Side-chain substitutions in a helical minibinder against PhnG

The site on PhnG posed a mixed chemical problem: a binder had to cover a β-sheet face bearing exposed aliphatic, aromatic and methionine side chains while also meeting the charged helices beside it. The target was PhnG from Desulfobacteraceae, a phosphonate metabolism protein and predicted C-P lyase subunit. All structures and effects on binding described here were computed, and none was measured.

Target sequence: MEIKKTTRKKWMELLATASLKDLKTAQKNLNAEIDYEYIVKPETGMLMVQARADGSHSRFHLGEMSVSKCVLKVQEQYIGYAMTAGSDPAHSELAALFDGLLQTPEYHDVIKTNLINKLAEKQIKKDIKLEQEVAETRVEFFTLKRGE

Starting binder, 81 residues: GLTPEEKEIFEAAELAAYAFKGQLKKKGLSDSELKSLRNTVKADFRAMLRPIIEAGENSEEVEEASEEVLDKIDEIFSEEQ

Here is the predicted structure of the unmutated complex.
Amino acid sequence: MEIKKTTRKKWMELLATASLKDLKTAQKNLNAEIDYEYIVKPETGMLMVQARADGSHSRFHLGEMSVSKCVLKVQEQYIGYAMTAGSDPAHSELAALFDGLLQTPEYHDVIKTNLINKLAEKQIKKDIKLEQEVAETRVEFFTLKRGE
Amino acid sequence: GLTPEEKEIFEAAELAAYAFKGQLKKKGLSDSELKSLRNTVKADFRAMLRPIIEAGENSEEVEEASEEVLDKIDEIFSEEQ
């Protein structure tokens, strides 16, 4: 089965922002023992972010961000890869597992239907709500500008 | 040349870097903040790729390919949106 890079990029983005609850539910619903081995075990690391001004003295708000990562091989063939923001190694492991499983002929369609499409729908609804909030703010701004 | 597994891991790393940048943007990081993370993100990816580099029989070719991926990751985090 051939997977286009743009398709995989999209599901990797969705898996990375998905809730741990949704990923755990999807794993349970597979109701299957999946053969995989670690290349990089799930682990949490730290990234330093340049300090962000927030209106106070920022020495106490220097940016450190947790990152969780996992790389694994599914069925001795398919590489699953995840790097996710946050201190949640379990999330990174499941994201990597589903990235690997989505490449398998056996699990691609069921995971796309039961997890990926649902995550995409959630993201679309979230994006529409944000756009409506931004549009409402923009209308008020343009109205004030014209009255000036 | 590179084994099929090595090629897949390097491709996956590039895609994971794009996905990770997307997550950081959704968390509110600016292009400037993303650019400031370049070296730290590259170091994390280098550490994740090191076991593969050390296992490869053609270590010079694997090391060269890994540096190409790391340069691509640097470019990804330098891009403006």
């Amino acid at each position: 089965m051939e997977i286009k890079k743009t398709t995989r990029k999209k599901w990797m983005e969705l898996l990375a922002t998905a809730s741990l609850k949704d990923l755990k539910t999807a794993q349970k619903n597979l109701n299957a023992e999946i053969d995989y081995e670690y290349i990089v075990k799930p682990e949490t690391g730290m990234l330093m972010v340049q300090a962000r001004a927030d209106g106070s003295h920022s020495r106490f708000h220097l940016g450190e961000m947790s990152v969780s990562k996992c790389v694994l091989k599914v069925q001795e063939q398919y590489i699953g890869y995840a790097m996710t923001a946050g201190s949640d190694p379990a999330h990174s492991e499941l994201a990597a597992l589903f990235d690997g499983l989505l490449q398998t002929p056996e699990y691609h369609d069921v995971i796309k239907t039961n997890l990926i499409n649902k995550l995409a729908e959630k993201q679309i609804k979230k994006d529409i709500k944000l756009e409506q909030e931004v549009a409402e703010t923009r209308v008020e701004f343009f109205t004030l500008k014209r009255g000036e | 040349g590179l084994t099929p597994e090595e090629k897949e891991i390097f491709e996956a790393a590039e895609l994971a870097a794009y996905a990770f940048k997307g997550q950081l943007k959704k968390k509110g990081l600016s292009d400037s903040e993303l650019k400031s993370l370049r070296n730290t993100v590259k170091a994390d990816f280098r550490a994740m790729l090191r076991p593969i580099i050390e296992a490869g029989e053609n270590s010079e070719e694997v090391e060269e390919a890994s540096e190409e991926v790391l340069d691509k990751i640097d470019e990804i985090f330098s891009e403006e949106q």

In the starting model, the binder's first helix lay across the target's sheet and reached its N-terminal helix, while the second helix covered the neighboring strands. Each mutant was made from, and compared with, the best design up to that point, called the template.

The first mutant combined E11M, A16M and Y18E in binder helix 1, where the original residues touched target K5, Y81 and K9, respectively. Predicted binding was essentially unchanged, and the template was kept. Binder M11 and E18 retained the old partners, and M16 reached beyond target Y81 to M12, A82 and M83. A flexible chain apparently fitted at position 16, although lost contacts nearby may have offset any gain.

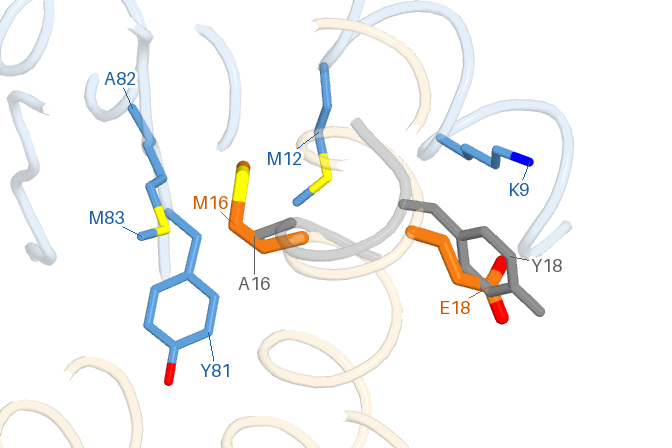
A16M and Y18E near target K9, M12, Y81 and M83, with old side chains in gray, new ones in orange and target residues in blue. Here and below, any dashes link polar atoms that lie close in one sampled model; some don't hold up in repeat predictions, and the text doesn't count them.

A19S altered a helix 1 alanine that rested against target M12 and E13. The substitution was predicted to improve binding, and this mutant became the template. The serine stayed against target M12, and binder L15 gained a contact with target K5. A small hydroxyl group may suit this partly polar surface, but the contacts did not clearly explain the gain.

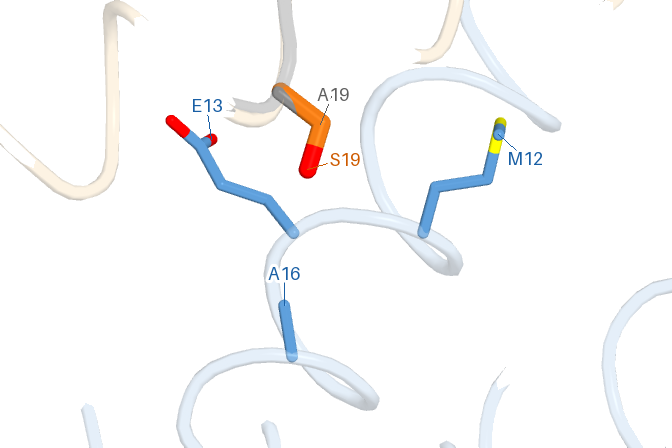
A19S beside target M12, E13 and A16.

Y18W, F20M and D44Y were introduced together. Binder Y18 had touched target K9, F20 had covered target L47, V67, M83, T84 and A85, and D44 in helix 2 had met target L47 and formed a salt bridge with K69. The set was predicted to destabilize the complex severely. Binder W18 kept its partner, but M20 lost target L47 and A85. Binder Y44 spread over the sheet and hydrogen-bonded to the backbone of target V67, at the expense of the salt bridge. Either loss could have contributed.

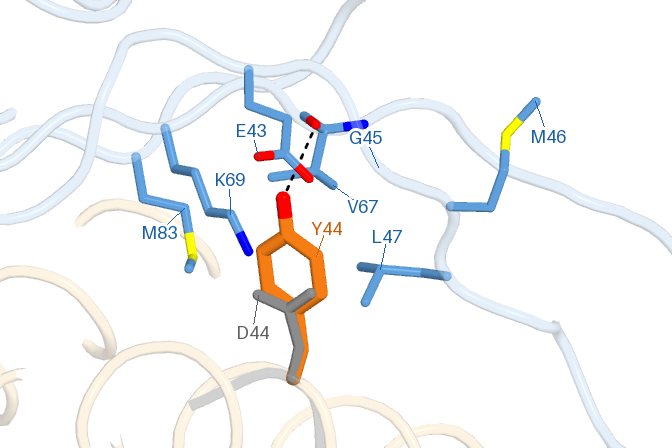
D44Y among target G45, L47, V67, K69 and M83.

The next mutant carried A16W, E33V and T40Y. Binder A16 had faced target Y81; in helix 2, T40 had leaned on target L47 and E33 had no consistent partner. Binding was predicted to be greatly impaired, and the binder could not be placed reliably. Crowding by either new aromatic ring was plausible, though neither was tested alone.

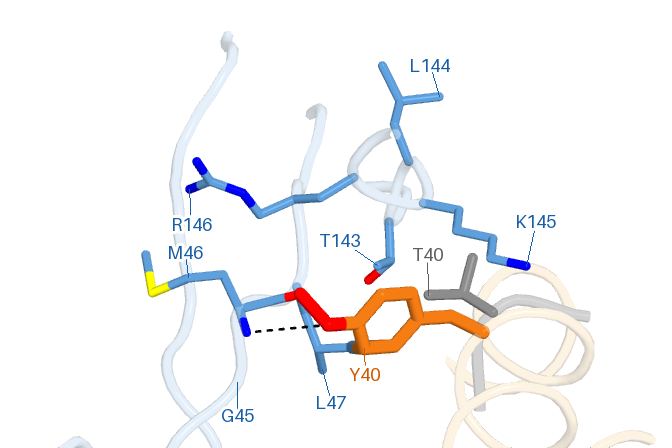
T40Y with target G45, M46, L47 and T143 to R146.

S19N, K27V and T40I replaced binder residues that contacted target M12, A85 and L47, respectively. Together they were predicted to destabilize the complex markedly. No dependable arrangement of the two chains emerged, so the effect of enlarging position 19 could not be separated from those of the two hydrophobic substitutions.

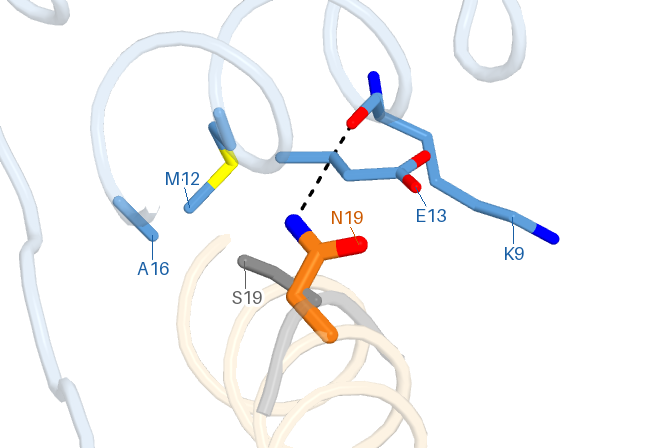
S19N near target K9, M12, E13 and A16.

A13I enlarged a single helix 1 alanine that lay against the ring of target Y81. This one substitution was predicted to impair binding severely and left the binding mode uncertain. The likely reason was steric: a gap that suited a methyl group probably could not hold a β-branched isoleucine without displacing the helix.

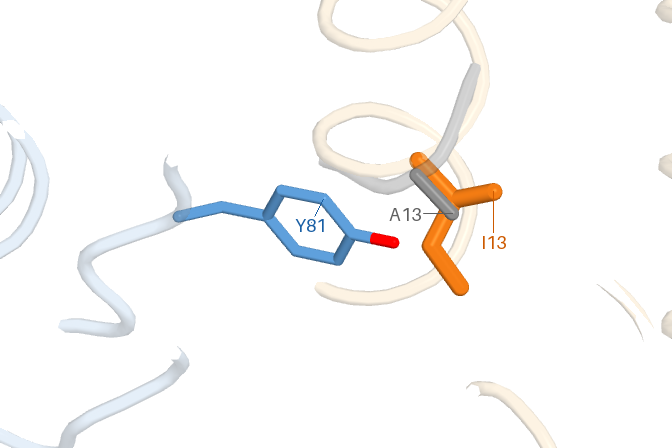
A13I next to target Y81.

S32E changed a helix 2 serine that only grazed target R52. It had no appreciable effect on predicted binding and was not carried forward. The glutamate made no persistent contact with the target, suggesting that a nearby opposite charge was not enough to establish a salt bridge at this edge.

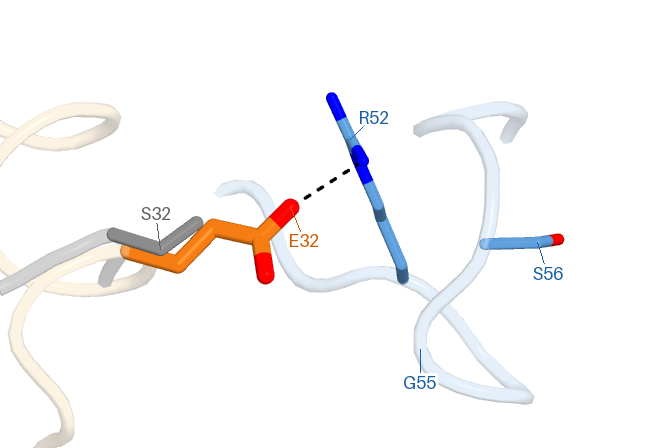
S32E with target R52, G55 and S56.

Another mutant joined E5L, S19N and F45Y. Binder E5 had formed a salt bridge with target K73, S19 had touched target M12, and F45 in helix 2 had rested on target Y81 and M83. A large destabilization was predicted, with no trustworthy model of the complex. Leucine could not preserve the ion pair, and the tyrosine may have buried an unpaired hydroxyl. S19N had now appeared in two unfavorable mutants, but never alone.

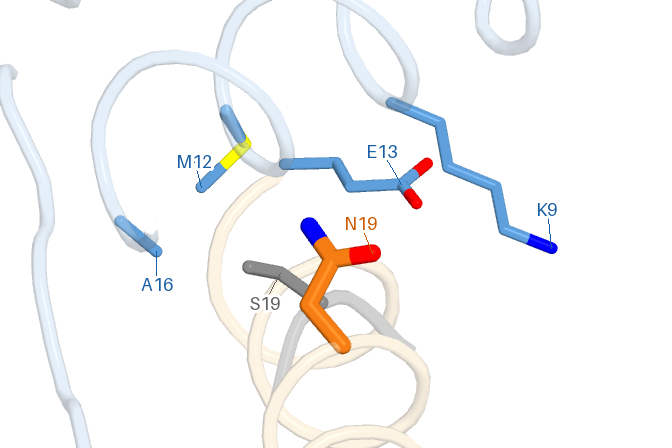
S19N alongside target K9, M12, E13 and A16.

M48L exchanged a helix 2 methionine that contacted target V40, K69 and Y81. The predicted stability of the complex stayed about the same, and the template retained methionine. Leucine reached the same target residues, so a medium-sized hydrophobic chain appeared sufficient here, with no particular need for sulfur.

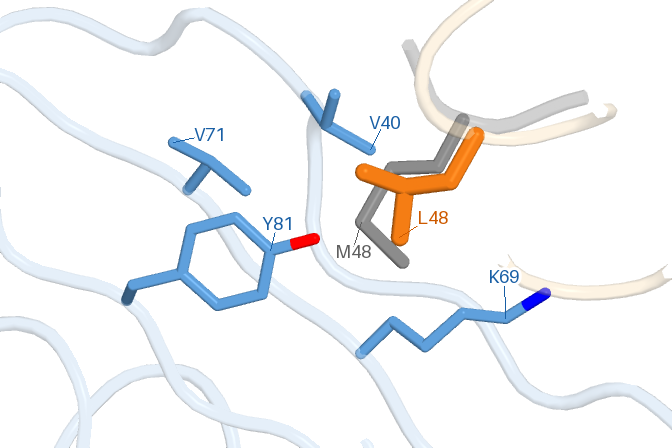
M48L among target V40, K69, V71 and Y81.

E5R, A12V and L49V came next. Binder E5 had paired with target K73, A12 had sat against target Y81, and L49 in helix 2 had just brushed that ring. The combination was predicted to impair binding greatly, and its contacts could not be assigned with confidence. Arginine would set a positive charge near the target lysine, while valine might crowd the tyrosine; either was a reasonable explanation.

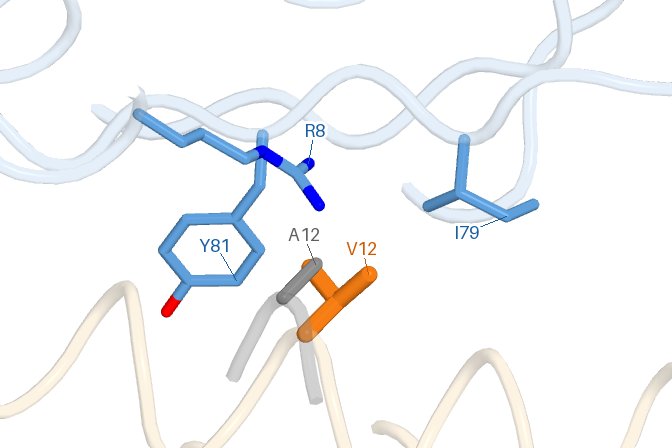
A12V near target R8, I79 and Y81.

Q23L, L29E and M48Q spanned both helices and the loop between them. Binder Q23 had touched target A16 and hydrogen-bonded to the backbone of M83 and A85. Binder L29 had met target M65, and binder M48 had met target V40, K69 and Y81. The complex was predicted to be strongly destabilized, with no well-defined binding mode. Each substitution inverted the local chemistry: leucine could not satisfy the backbone groups, and the other two brought polar groups to hydrophobic contacts. Their separate shares remained unknown.

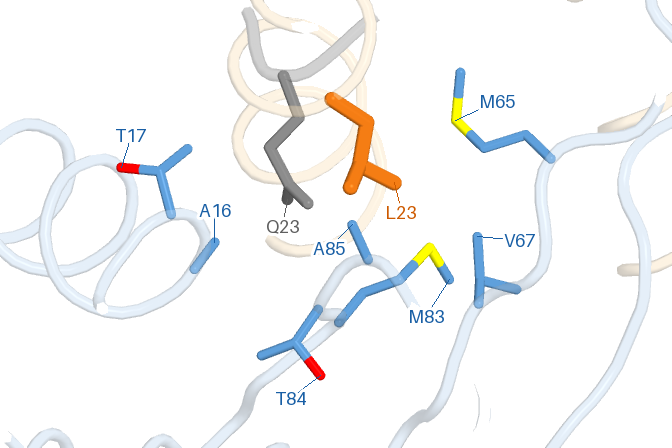
Q23L with target A16, M83, T84 and A85.

Y18Q, S19K and E33T altered the binder residues facing target K9 and M12, along with one that lacked a regular partner. This mutant was predicted to impair binding severely and gave no reliable placement. A long, charged lysine may have been too large for position 19, in line with the asparagine mutants, although the accompanying substitutions could also have been responsible.

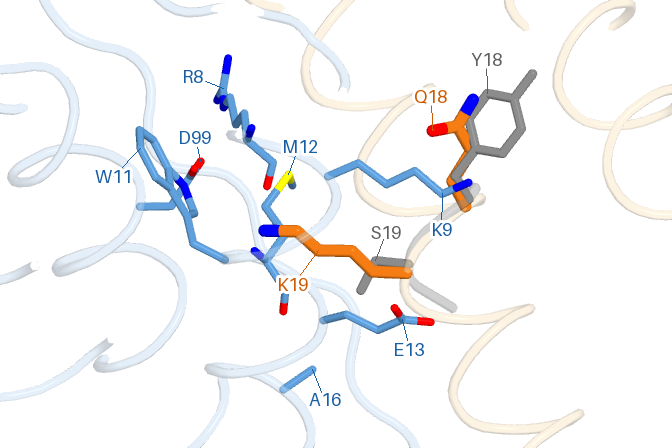
S19K and Y18Q, overlaid on the template's pose, near target K9, M12, E13 and A16.

A16I acted alone on another of the binder alanines against target Y81. It was predicted to destabilize the complex greatly, and the binder's position became uncertain. Because methionine had been tolerated here, size alone seemed an inadequate explanation. Isoleucine branches next to the backbone and probably could not bend away from the sheet as methionine could.

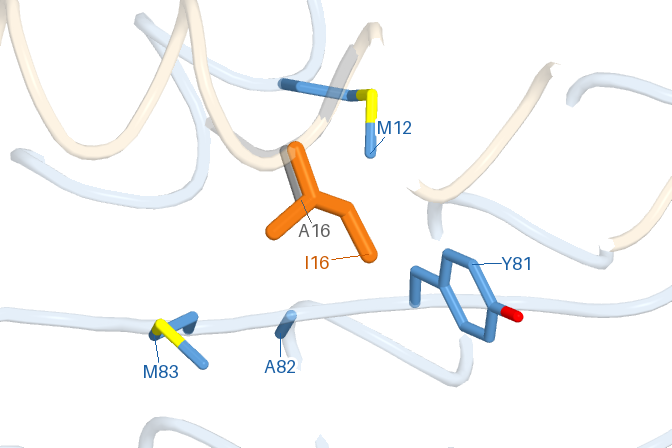
A16I beside target M12, Y81, A82 and M83.

F20V shortened the helix 1 side chain that covered target L47, V67, M83, T84 and A85. The substitution was predicted to impair binding. Valine reached only target V67 and M83, binder S19 lost target M12, and binder D44 lost its packing against target L47 and K69. New contacts from binder S36 and V41 to target Q50 and L47 apparently did not compensate for an underfilled hydrophobic patch.

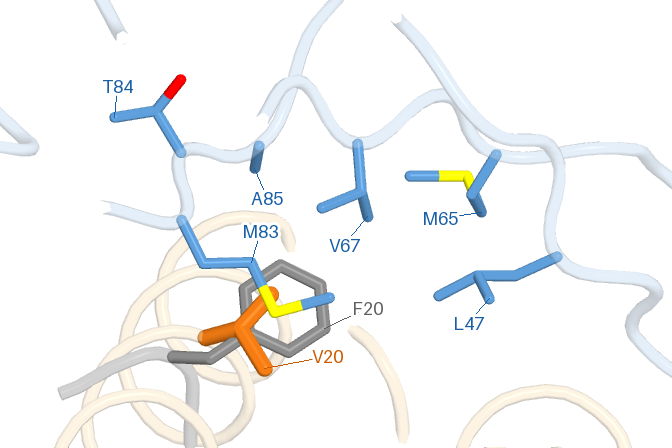
F20V over target L47, M65, V67, M83, T84 and A85.

A13P, L15E and L49I were then combined. Binder A13 and, marginally, L49 had touched target Y81, while L15 had lain along target K5, R8, K9 and M12. Severe impairment of binding was predicted, without a credible docked arrangement. Proline may have distorted helix 1, and glutamate, despite the basic residues nearby, may have been a poor replacement for leucine's nonpolar surface.

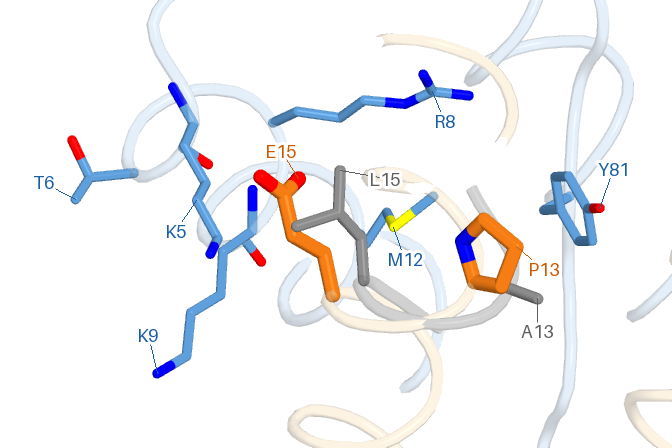
L15E and A13P with target K5, R8, K9, M12 and Y81.

I52F placed a ring at a helix 2 position that contacted target I39. It was predicted to destabilize the complex substantially. The phenylalanine reached target I79 as well as I39, while binder I9 shifted from target I79 to Y81. Binder E33 gained target V49 and A51, but D44 no longer packed against target L47 and K69. The ring seemed to have disturbed the seating of both helices, outweighing its added contact.

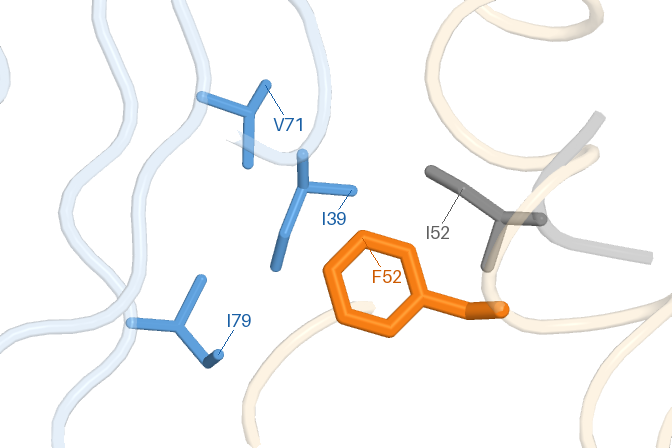
I52F near target I39, V71 and I79.

K26R replaced a lysine near the end of helix 1 that made only glancing contact with target T17 and Q123. The substitution was predicted to improve binding greatly, and it joined A19S in the template. Arginine lay against target Q123, hydrogen-bonded to it and formed a salt bridge with target D127. Its longer reach and broad guanidinium group probably engaged polar partners that lysine had largely missed.

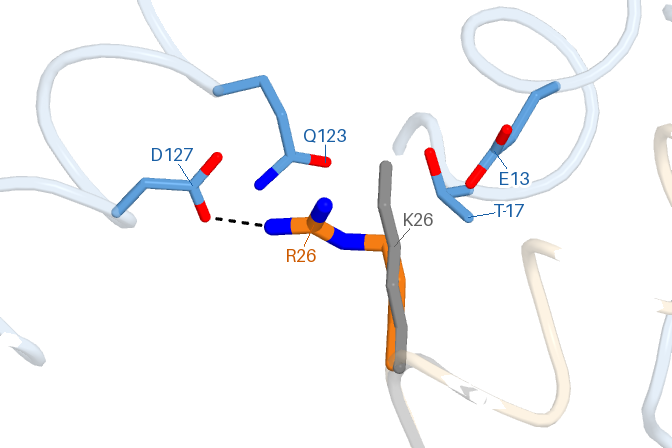
K26R with target E13, T17, Q123 and D127.

E8Q, L29F and D44H were made on this template. Binder E8 in helix 1 had touched target I79, loop residue L29 had only skimmed target M65, and D44 had contacted target L47 and paired with K69. The set was predicted to stabilize the complex, and all three were carried forward. Binder Q8 hydrogen-bonded to the backbone of target Q77 and I79, and F29 settled against target M65. Binder H44 contacted target G45, V67 and M83 and hydrogen-bonded to K69 and the M46 backbone. Binder S19 also gained a hydrogen bond to the backbone of target M12. Any of these could have helped; unlike the earlier tyrosine, histidine preserved a polar link to target K69.

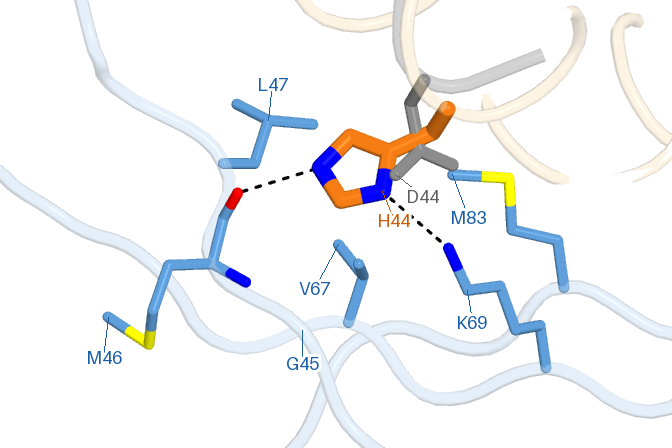
D44H among target G45, M46, L47, V67, K69 and M83.

A16S, S19A and T40Q redistributed polar groups along the interface. Binder A16 had touched target Y81, S19 had hydrogen-bonded to the backbone of target M12 and E13, and T40 had met target L47. Predicted binding hardly moved, so the template stood. Binder S16 kept its partner, A19 kept its packing but lost the hydrogen bonds, and Q40 added a contact and a backbone hydrogen bond with target M48. Gains and losses may have canceled.

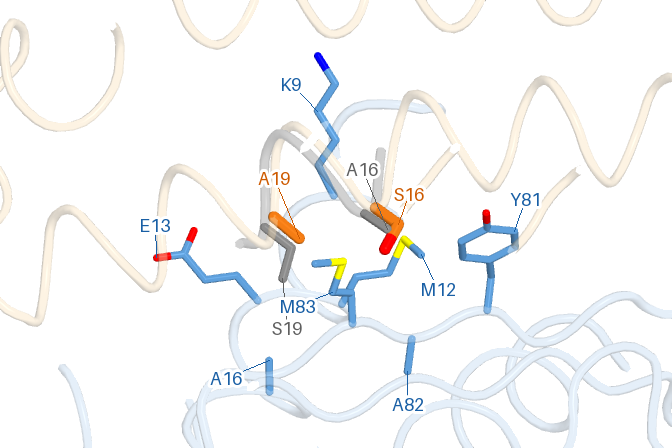
S19A and A16S near target M12, E13, Y81 and M83.

The best design overall carried E8Q, A19S, K26R, L29F and D44H. It was predicted to bind far better than the starting design, and its interface was modelled with confidence.

Final sequence: GLTPEEKQIFEAAELAAYSFKGQLKRKGFSDSELKSLRNTVKAHFRAMLRPIIEAGENSEEVEEASEEVLDKIDEIFSEEQ

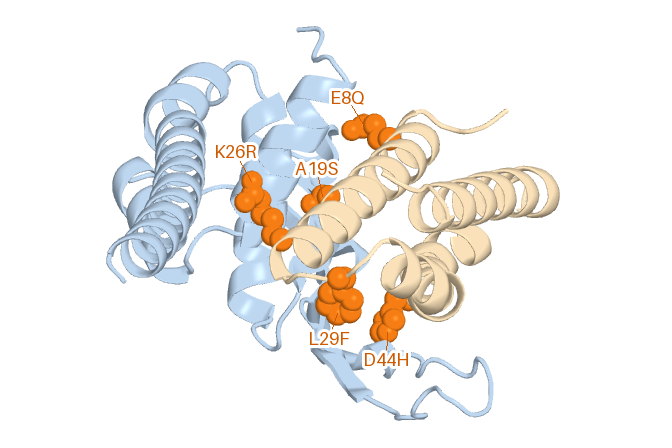
The final complex, with the target in pale blue, the binder in pale orange and side chains that differ from the start as orange spheres.

The predictions favored a binder that fitted closely around target Y81 and filled the hydrophobic patch around target V67 and M83. Alanine suited binder positions 12, 13 and 16. Isoleucine at either 13 or 16 was enough to impair predicted binding severely, although position 16 accepted methionine or serine in combination with other substitutions. Position 20 favored the broad ring of phenylalanine, position 48 took methionine or leucine, and position 52 favored isoleucine over phenylalanine.

Around this core, the predictions favored polar side chains that reached specific partners. The clearest cases were arginine at binder position 26, which in the final model engaged target E13, Q123 and D127, and serine at position 19, against the backbone of the target helix. Binder Q8, F29 and H44 were supported only as a group. The salt bridge from binder E5 to target K73, the packing of binder L15 and F45, and the backbone hydrogen bonds made by binder Q23 appeared worth preserving, though that evidence came from combined substitutions, as did the case against longer side chains at position 19 and proline in helix 1. The changes most clearly disfavored were β-branched bulk facing target Y81, valine in place of binder F20, and an aromatic ring at position 52.